Fitting a minibinder to a DUF424 family protein

A binder for this site has to cover hydrophobic side chains on a set of β-strands while accommodating the backbone groups and charged residues among them. Burying nonpolar surface is generally favorable, but a buried polar group needs a partner to replace the water it loses. The target is a DUF424 family protein from Candidatus Diapherotrites, and the binder has 81 residues.

Target sequence: MLYCKMHNLQNTFILACCDKELIGKTLKDDQREVFIDENFYKGKLIDEPKLAGLLKEAESINLFGKKSVGVAIEKGFISATDIITIDGIEHAIIMKV

Starting binder: MKKLKAYLPKAPDNDEELPYTFIIENEKGKQKTYRISEEQKEIVLEFFKQASPFIESVEIKKDENGGDLYIFDLRNVSIIQ

Modelled complex:
């Protein structure tokens, strides 16, 4: 299960999605610290098939976690070079231009 | 390595409902543009805050309309055209 929030922009949305267990965690390595803010990610609980559909519609997308990033890999939205790992957690950004 | 720029200037027409423009630009200079509200500007800023590992640099300038112009240089993002 994944937390997913659609943030409306003009005729589209920014998609924020993370694996459920990551909500409220602070991810930290030697270089960076990122707080998985529930205000940005905690919308609806969804499954991987639902995320796959939303990836087709959203134009700016933020993904945290193995399940969330795995959907984007499987559907061809990202490649391995597009993934950054922080504190063992996969993170990816997709932007449609 | 994929690179992308994003800008958040104040819109030139002084529309109080949608006072900002969010611009995404790829390496070839192709742009995608959105007219956004003050509230939506805060959402865009939070998007980039959450995307901080992908930000190579951020610059904040004053534009000629007195607003803050954010310029984000991003790396390693997946860019779909």
């Amino acid at each position: 299960m994944l937390y997913c929030k659609m943030h409306n922009l003009q005729n589209t949305f920014i998609l924020a999605c993370c694996d459920k267990e990551l909500i409220g965690k602070t991810l930290k390595d030697d270089q960076r610290e990122v707080f998985i803010d529930e205000n940005f990610y905690k919308g609806k609980l969804i499954d991987e098939p639902k995320l796959a559909g939303l990836l087709k519609e959203a134009e700016s997308i933020n993904l945290f976690g193995k399940k969330s990033v795995g959907v984007a890999i499987e559907k061809g939205f990202i490649s391995a070079t597009d993934i950054i790992t922080i504190d063992g957690i996969e993170h990816a950004i997709i932007m449609k231009v | 390595m994929k690179k992308l720029k994003a800008y958040l200037p104040k819109a030139p027409d002084n529309d109080e409902e949608l006072p900002y423009t969010f611009i995404i630009e790829n390496e070839k200079g192709k742009q995608k543009t959105y007219r956004i509200s003050e509230e939506q500007k805060e959402i865009v800023l939070e998007f980039f805050k959450q995307a901080s590992p992908f930000i190579e640099s951020v610059e904040i300038k004053k534009d000629e309309n007195g607003g803050d112009l954010y310029i984000f240089d991003l790396r390693n993002v997946s860019i779909i055209q």

All structures and outcomes here come from a predictive model rather than measurement, and real binding may differ.

The binder's helix lays Phe47 and Phe54 against the target, while its sixth strand pairs with the target's C-terminal strand through Ser78 and Ile80. Each mutant is compared with the parent, the best design so far.

With Gln31 to Glu and Arg35 to Tyr, both in the binder's third strand, predicted affinity stays about where it was. Residue 31 only grazes target Val97 in either form. Arg35 makes a backbone hydrogen bond to target Gln10, whereas the tyrosine merely brushes that residue, suggesting that the bond matters little. The starting design remains the parent.

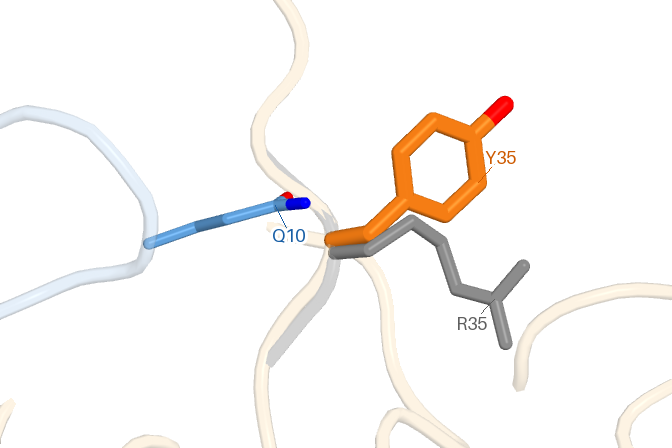
Arg35 to Tyr beside target Gln10, with the old side chain gray, the new one orange and target residues blue. Here and below, any dashes link polar atoms that lie close in one sampled model; the discussion ignores those that don't recur across predictions.

The mutant with Ser52 to Phe and Phe54 to Tyr, both in the helix, is predicted to be a far weaker binder than the parent. Ser52 hardly reaches target Val34, and its replacement finds no lasting contact. Tyr54 keeps the phenylalanine's packing on target Ile84, His91, Ala92 and Ile93 and adds hydrogen bonds to the backbone of His91 and Ala92. Binder Pro53 loses target His91, so the bulkier residues may shift the helix, but the contacts do not explain so large a drop.

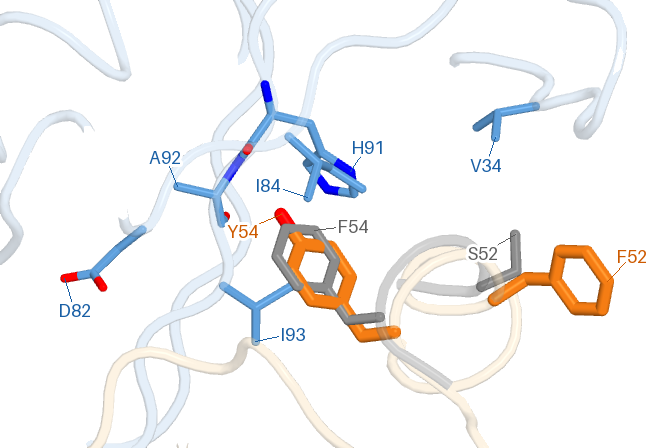
Ser52 to Phe and Phe54 to Tyr, with target Val34, Ile84, His91, Ala92 and Ile93.

Incorporating Gln31 to Glu and Phe47 to Tyr is expected to reduce affinity sharply. Phe47 fills a largely hydrophobic pocket formed by target Ile14, Phe40, Ser60, Ile61, Asn62, Ile93 and Met95. Tyrosine keeps these contacts and hydrogen-bonds to the Ile61 backbone. Glu31 was tolerated earlier, so suspicion falls on the tyrosine, whose hydroxyl may cost more to bury than its bond repays.

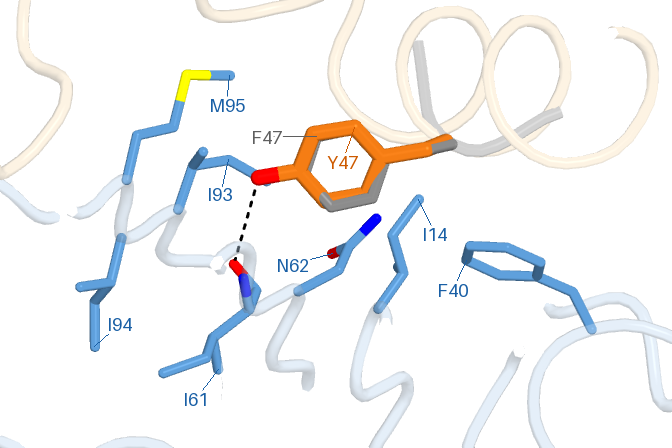
Phe47 to Tyr among target Ile14, Phe40, Ile61, Asn62, Ile93 and Met95.

The mutant carrying Phe54 to Gly and Ile79 to Thr is modelled to bind much less strongly than the parent. Glycine removes the ring and leaves only faint contact with target Ile84 and Ile93. It also tends to destabilize helices. Residue 79, in the sixth strand, is marginal to the interface either way, so the lost ring is the likelier cause.

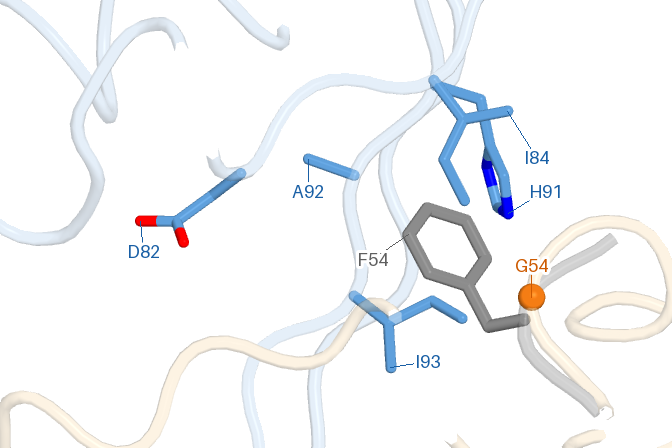
Phe54 to Gly, with target Ile84, His91, Ala92 and Ile93.

With Pro53 to Ile in the helix and Asn76 to Lys in a loop, computed affinity is essentially unchanged. Isoleucine retains proline's packing on target Arg32, Val34, Ile84 and Ile86 but loses His91. Lysine preserves the hydrogen bond to the target's Thr81 backbone and adds packing on Asp82 and Ile84. These positions may be tolerant, or the effects may cancel. Neither substitution is kept.

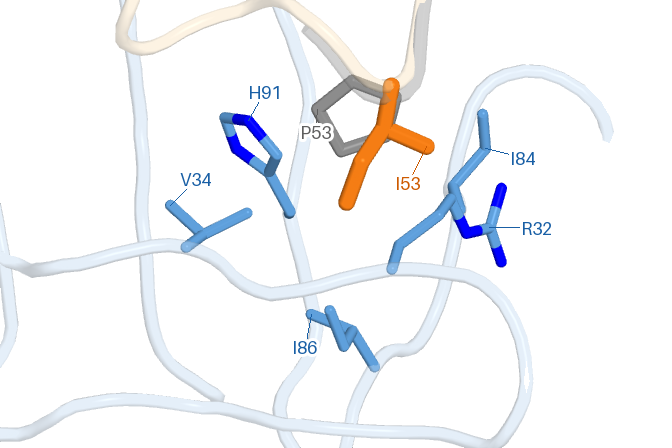
Pro53 to Ile beside target Arg32, Val34, Ile84, Ile86 and His91.

Set against the parent, the mutant with Tyr34 to Leu and Phe47 to Leu is a weaker binder in the prediction. In the third strand, Leu34 gives up the tyrosine's hydrogen bond to target Glu59, keeps Thr12 and gains Leu9. Leu47 reaches only target Ile14 and Phe40, leaving the rest of the pocket untouched. A smaller aliphatic side chain probably cannot fill the ring's space.

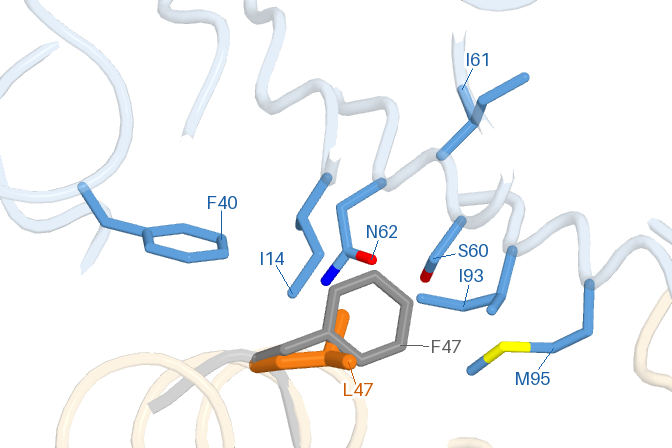
Phe47 to Leu in the pocket lined by target Ile14, Phe40, Ile93 and Met95.

Introducing Leu4 to Met in the first strand and Lys32 to Tyr in the third lowers predicted affinity. Methionine rests on target Met95 as leucine does. Tyr32 still packs on target Val97 but cannot form the lysine's salt bridge with Glu59. Binder Tyr34 also loses its bond to that glutamate, and binder Lys30 lets go of Val97, so this whole edge may loosen.

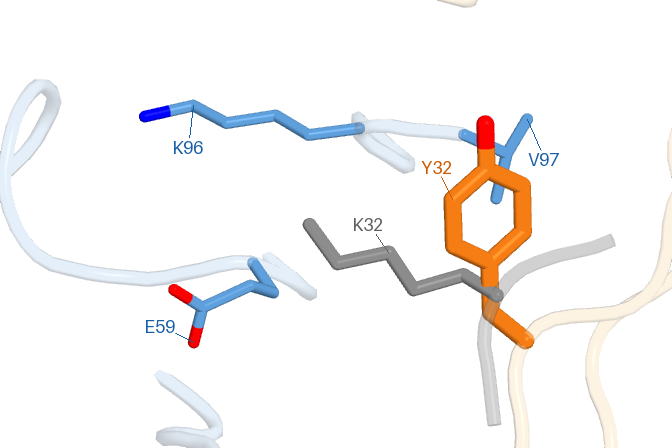
Lys32 to Tyr near target Glu59, Lys96 and Val97.

The mutant with Phe22 to Gln and Lys32 to Glu is expected to bind less strongly than the parent. Phe22, in the second strand, covers target Leu9, which the polar glutamine scarcely reaches. Glu32 stays against target Val97, but the salt bridge and binder Tyr34's bond to target Glu59 both disappear. Lost packing and a negative charge near Glu59 are both plausible causes.

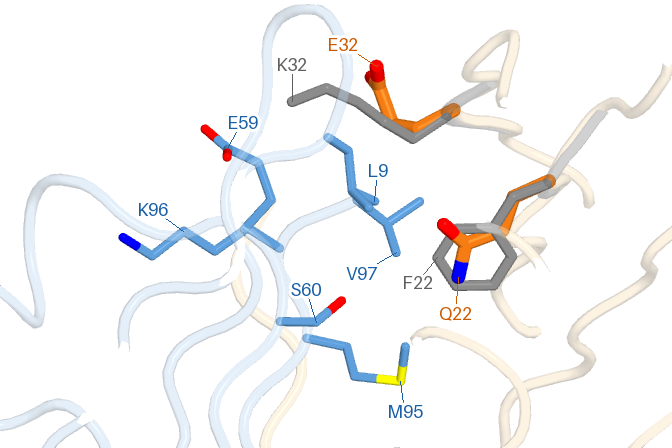
Phe22 to Gln and Lys32 to Glu, with target Leu9, Glu59 and Val97.

With Asn26 to Val and Phe54 to Ile, modelled affinity falls steeply. Residue 26, in the second strand, lies against target Val97 before and after. Ile54 holds target Ile84 and Ile93 but loses His91 and Ala92. Hydrophobicity alone seems insufficient here, perhaps because a branched chain cannot span the surface that a flat ring covers.

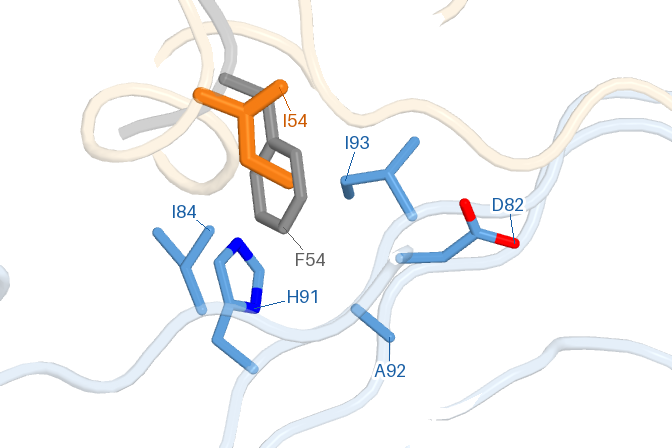
Phe54 to Ile, with target Ile84, His91, Ala92 and Ile93.

Combining Phe47 to Tyr with Asn76 to Gln gives a weaker predicted binder than the parent. Gln76 keeps the bond to the target's Thr81 backbone and adds packing on Ile84. Tyr47 again bonds to the target's Ile61 backbone, this time losing Ile93. A second decline with a different partner strengthens the inference that this pocket disfavors the hydroxyl.

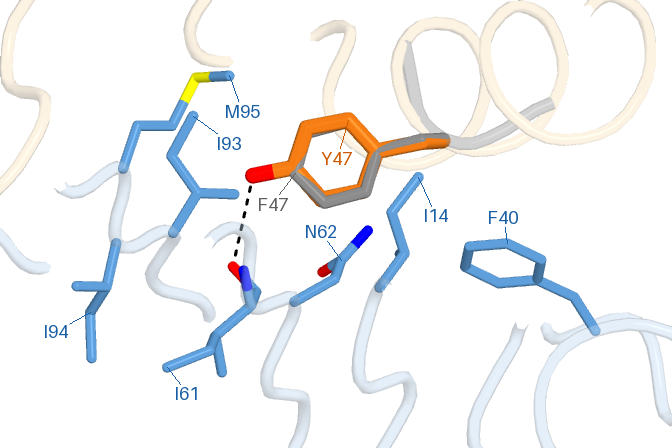
Phe47 to Tyr, with target Ile14, Phe40, Ile61, Asn62, Ile93 and Met95.

Incorporating Thr33 to His and Ser78 to Tyr is predicted to reduce affinity. Thr33, in the third strand, only skims target Gln10, and histidine makes no stable contact. Ser78 does much more, hydrogen-bonding to the target's Phe77 backbone, nestling against Ile78, Asp82 and Ile94, and pairing its backbone with Ile93 and Met95. Tyrosine loses nearly all of this, probably because it is too bulky to let the strands meet there.

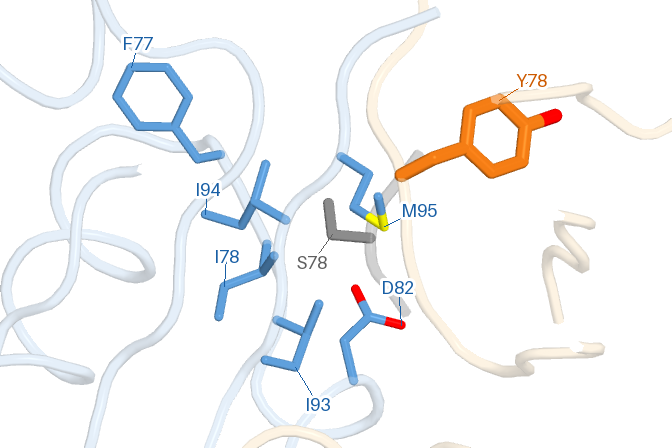
Ser78 to Tyr beside target Phe77, Ile78, Asp82, Ile93, Ile94 and Met95.

The mutant with Tyr34 to Val and Phe54 to Arg binds less strongly than the parent in the model. Val34 touches target Gln10 and Thr12, but its position no longer bonds to target Glu59, and neither does binder Lys32. Arg54 hydrogen-bonds to the backbone of target Asp82 and His91 and keeps most of the ring's packing, though it loses Ala92 and binder Pro53 slips off Ile84. A flexible, charged chain may suit this largely nonpolar patch poorly.

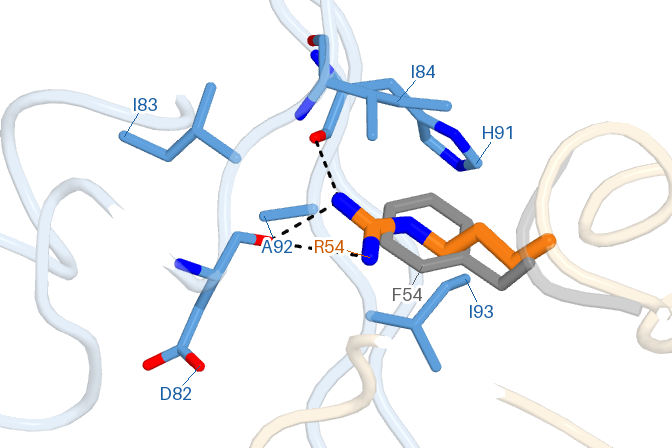
Phe54 to Arg among target Asp82, Ile84, His91, Ala92 and Ile93.

With Phe54 to His and Ile80 to Leu, predicted affinity rises. Histidine preserves the packing on target Ile84, His91, Ala92 and Ile93 and adds hydrogen bonds to His91, including its backbone. Leu80 loses target Lys96 but keeps the packing on Phe77 and Ile94 and the backbone pairing with Met95 and Val97. A compact ring may supply polar bonds without tyrosine's extra length, although the two substitutions cannot be credited separately. Both enter the new parent.

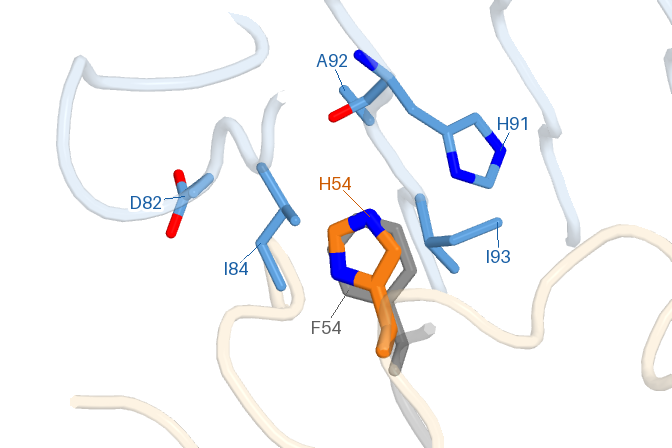
Phe54 to His, with target Ile84, His91, Ala92 and Ile93.

The mutant adding Tyr34 to Val and Glu46 to Arg is computed to be a stronger binder than this parent. In the helix, Glu46 sits near the like charge of target Asp37, and arginine removes that repulsion while still packing on Phe40. Val34 trades target Thr12 and Glu59 for Gln10, which binder Leu18 and Gln40 now also engage. Charge relief and the new contacts could each contribute. Binder Lys32 loses its salt bridge, so that bridge appears dispensable, and Val34's presence here points to Arg54 as the likelier liability earlier. Both substitutions are carried forward.

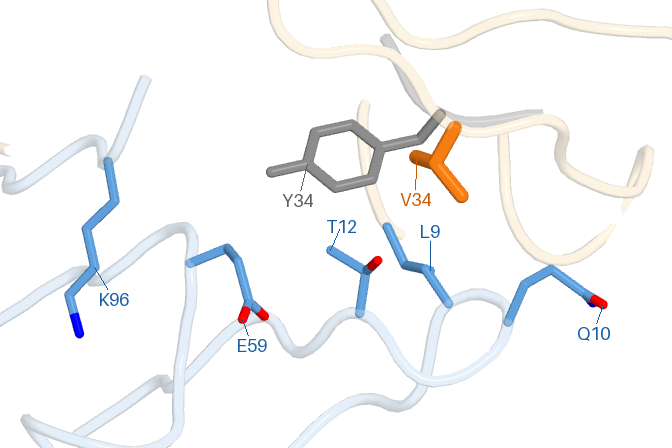
Tyr34 to Val near target Leu9, Gln10, Thr12 and Glu59.

Introducing Val77 to Phe and Leu80 to Asp is expected to reduce affinity greatly. In the loop before the sixth strand, binder Phe77 keeps the valine's contact with target Ile93 but loses Met95. Asp80 touches only target Lys96, abandoning both the hydrophobic packing and the backbone pairing. A carboxylate is probably a poor fit against target Phe77 and Ile94. The parent stands.

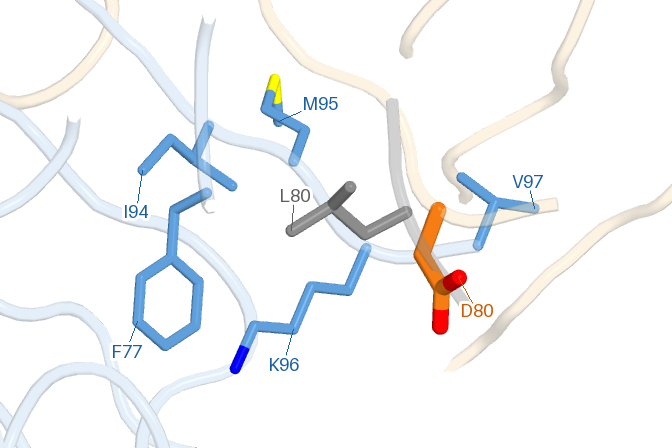
Leu80 to Asp beside target Phe77, Ile94, Met95, Lys96 and Val97.

The mutant with Arg35 to Lys and Phe47 to Val is predicted to bind less strongly than the parent. Either basic residue only grazes target Gln10. Val47, like leucine before it, reaches just target Ile14 and Phe40, and the parent's backbone hydrogen bond from this position to target Asn62 is gone. An underfilled pocket is the likely reason, and neither substitution is kept.

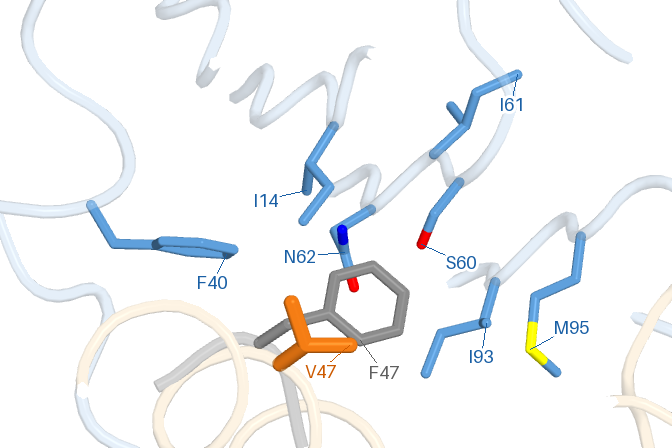
Phe47 to Val, with target Ile14, Phe40, Asn62, Ile93 and Met95.

The best design overall carries Tyr34 to Val, Glu46 to Arg, Phe54 to His and Ile80 to Leu. It is predicted to bind more strongly than the starting design, and its interface is modelled with confidence.

Final binder: MKKLKAYLPKAPDNDEELPYTFIIENEKGKQKTVRISEEQKEIVLRFFKQASPHIESVEIKKDENGGDLYIFDLRNVSILQ

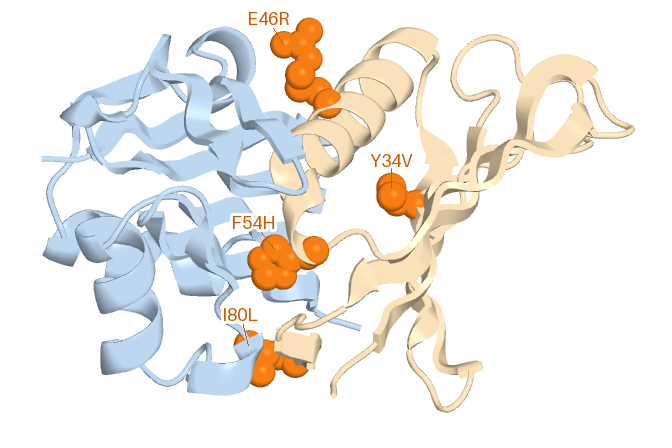
The whole final complex, with the target pale blue, the binder pale orange and side chains that differ from the start shown as orange spheres.

Every mutant changes two residues, so preferences at single positions are inferences. The predictions favor phenylalanine at binder position 47, filling the pocket between target Ile14, Phe40, Ile93 and Met95, over tyrosine or a smaller aliphatic residue. At 54 they favor a compact flat ring, histidine or phenylalanine, against target Ile84 and His91 through Ile93. Mutants with glycine, isoleucine, arginine or tyrosine there all fare worse.

Along the paired strand, the predictions favor a small serine at 78 and leucine or isoleucine at 80, and disfavor bulk at the former or an acid at the latter. Around the edges, they lean toward keeping Phe22 over target Leu9 and lysine at 32, with arginine rather than glutamate at 46, near target Asp37, accompanied by valine at 34. Extra hydrogen bonds appear worthwhile only when the side chain making them also fits the surface.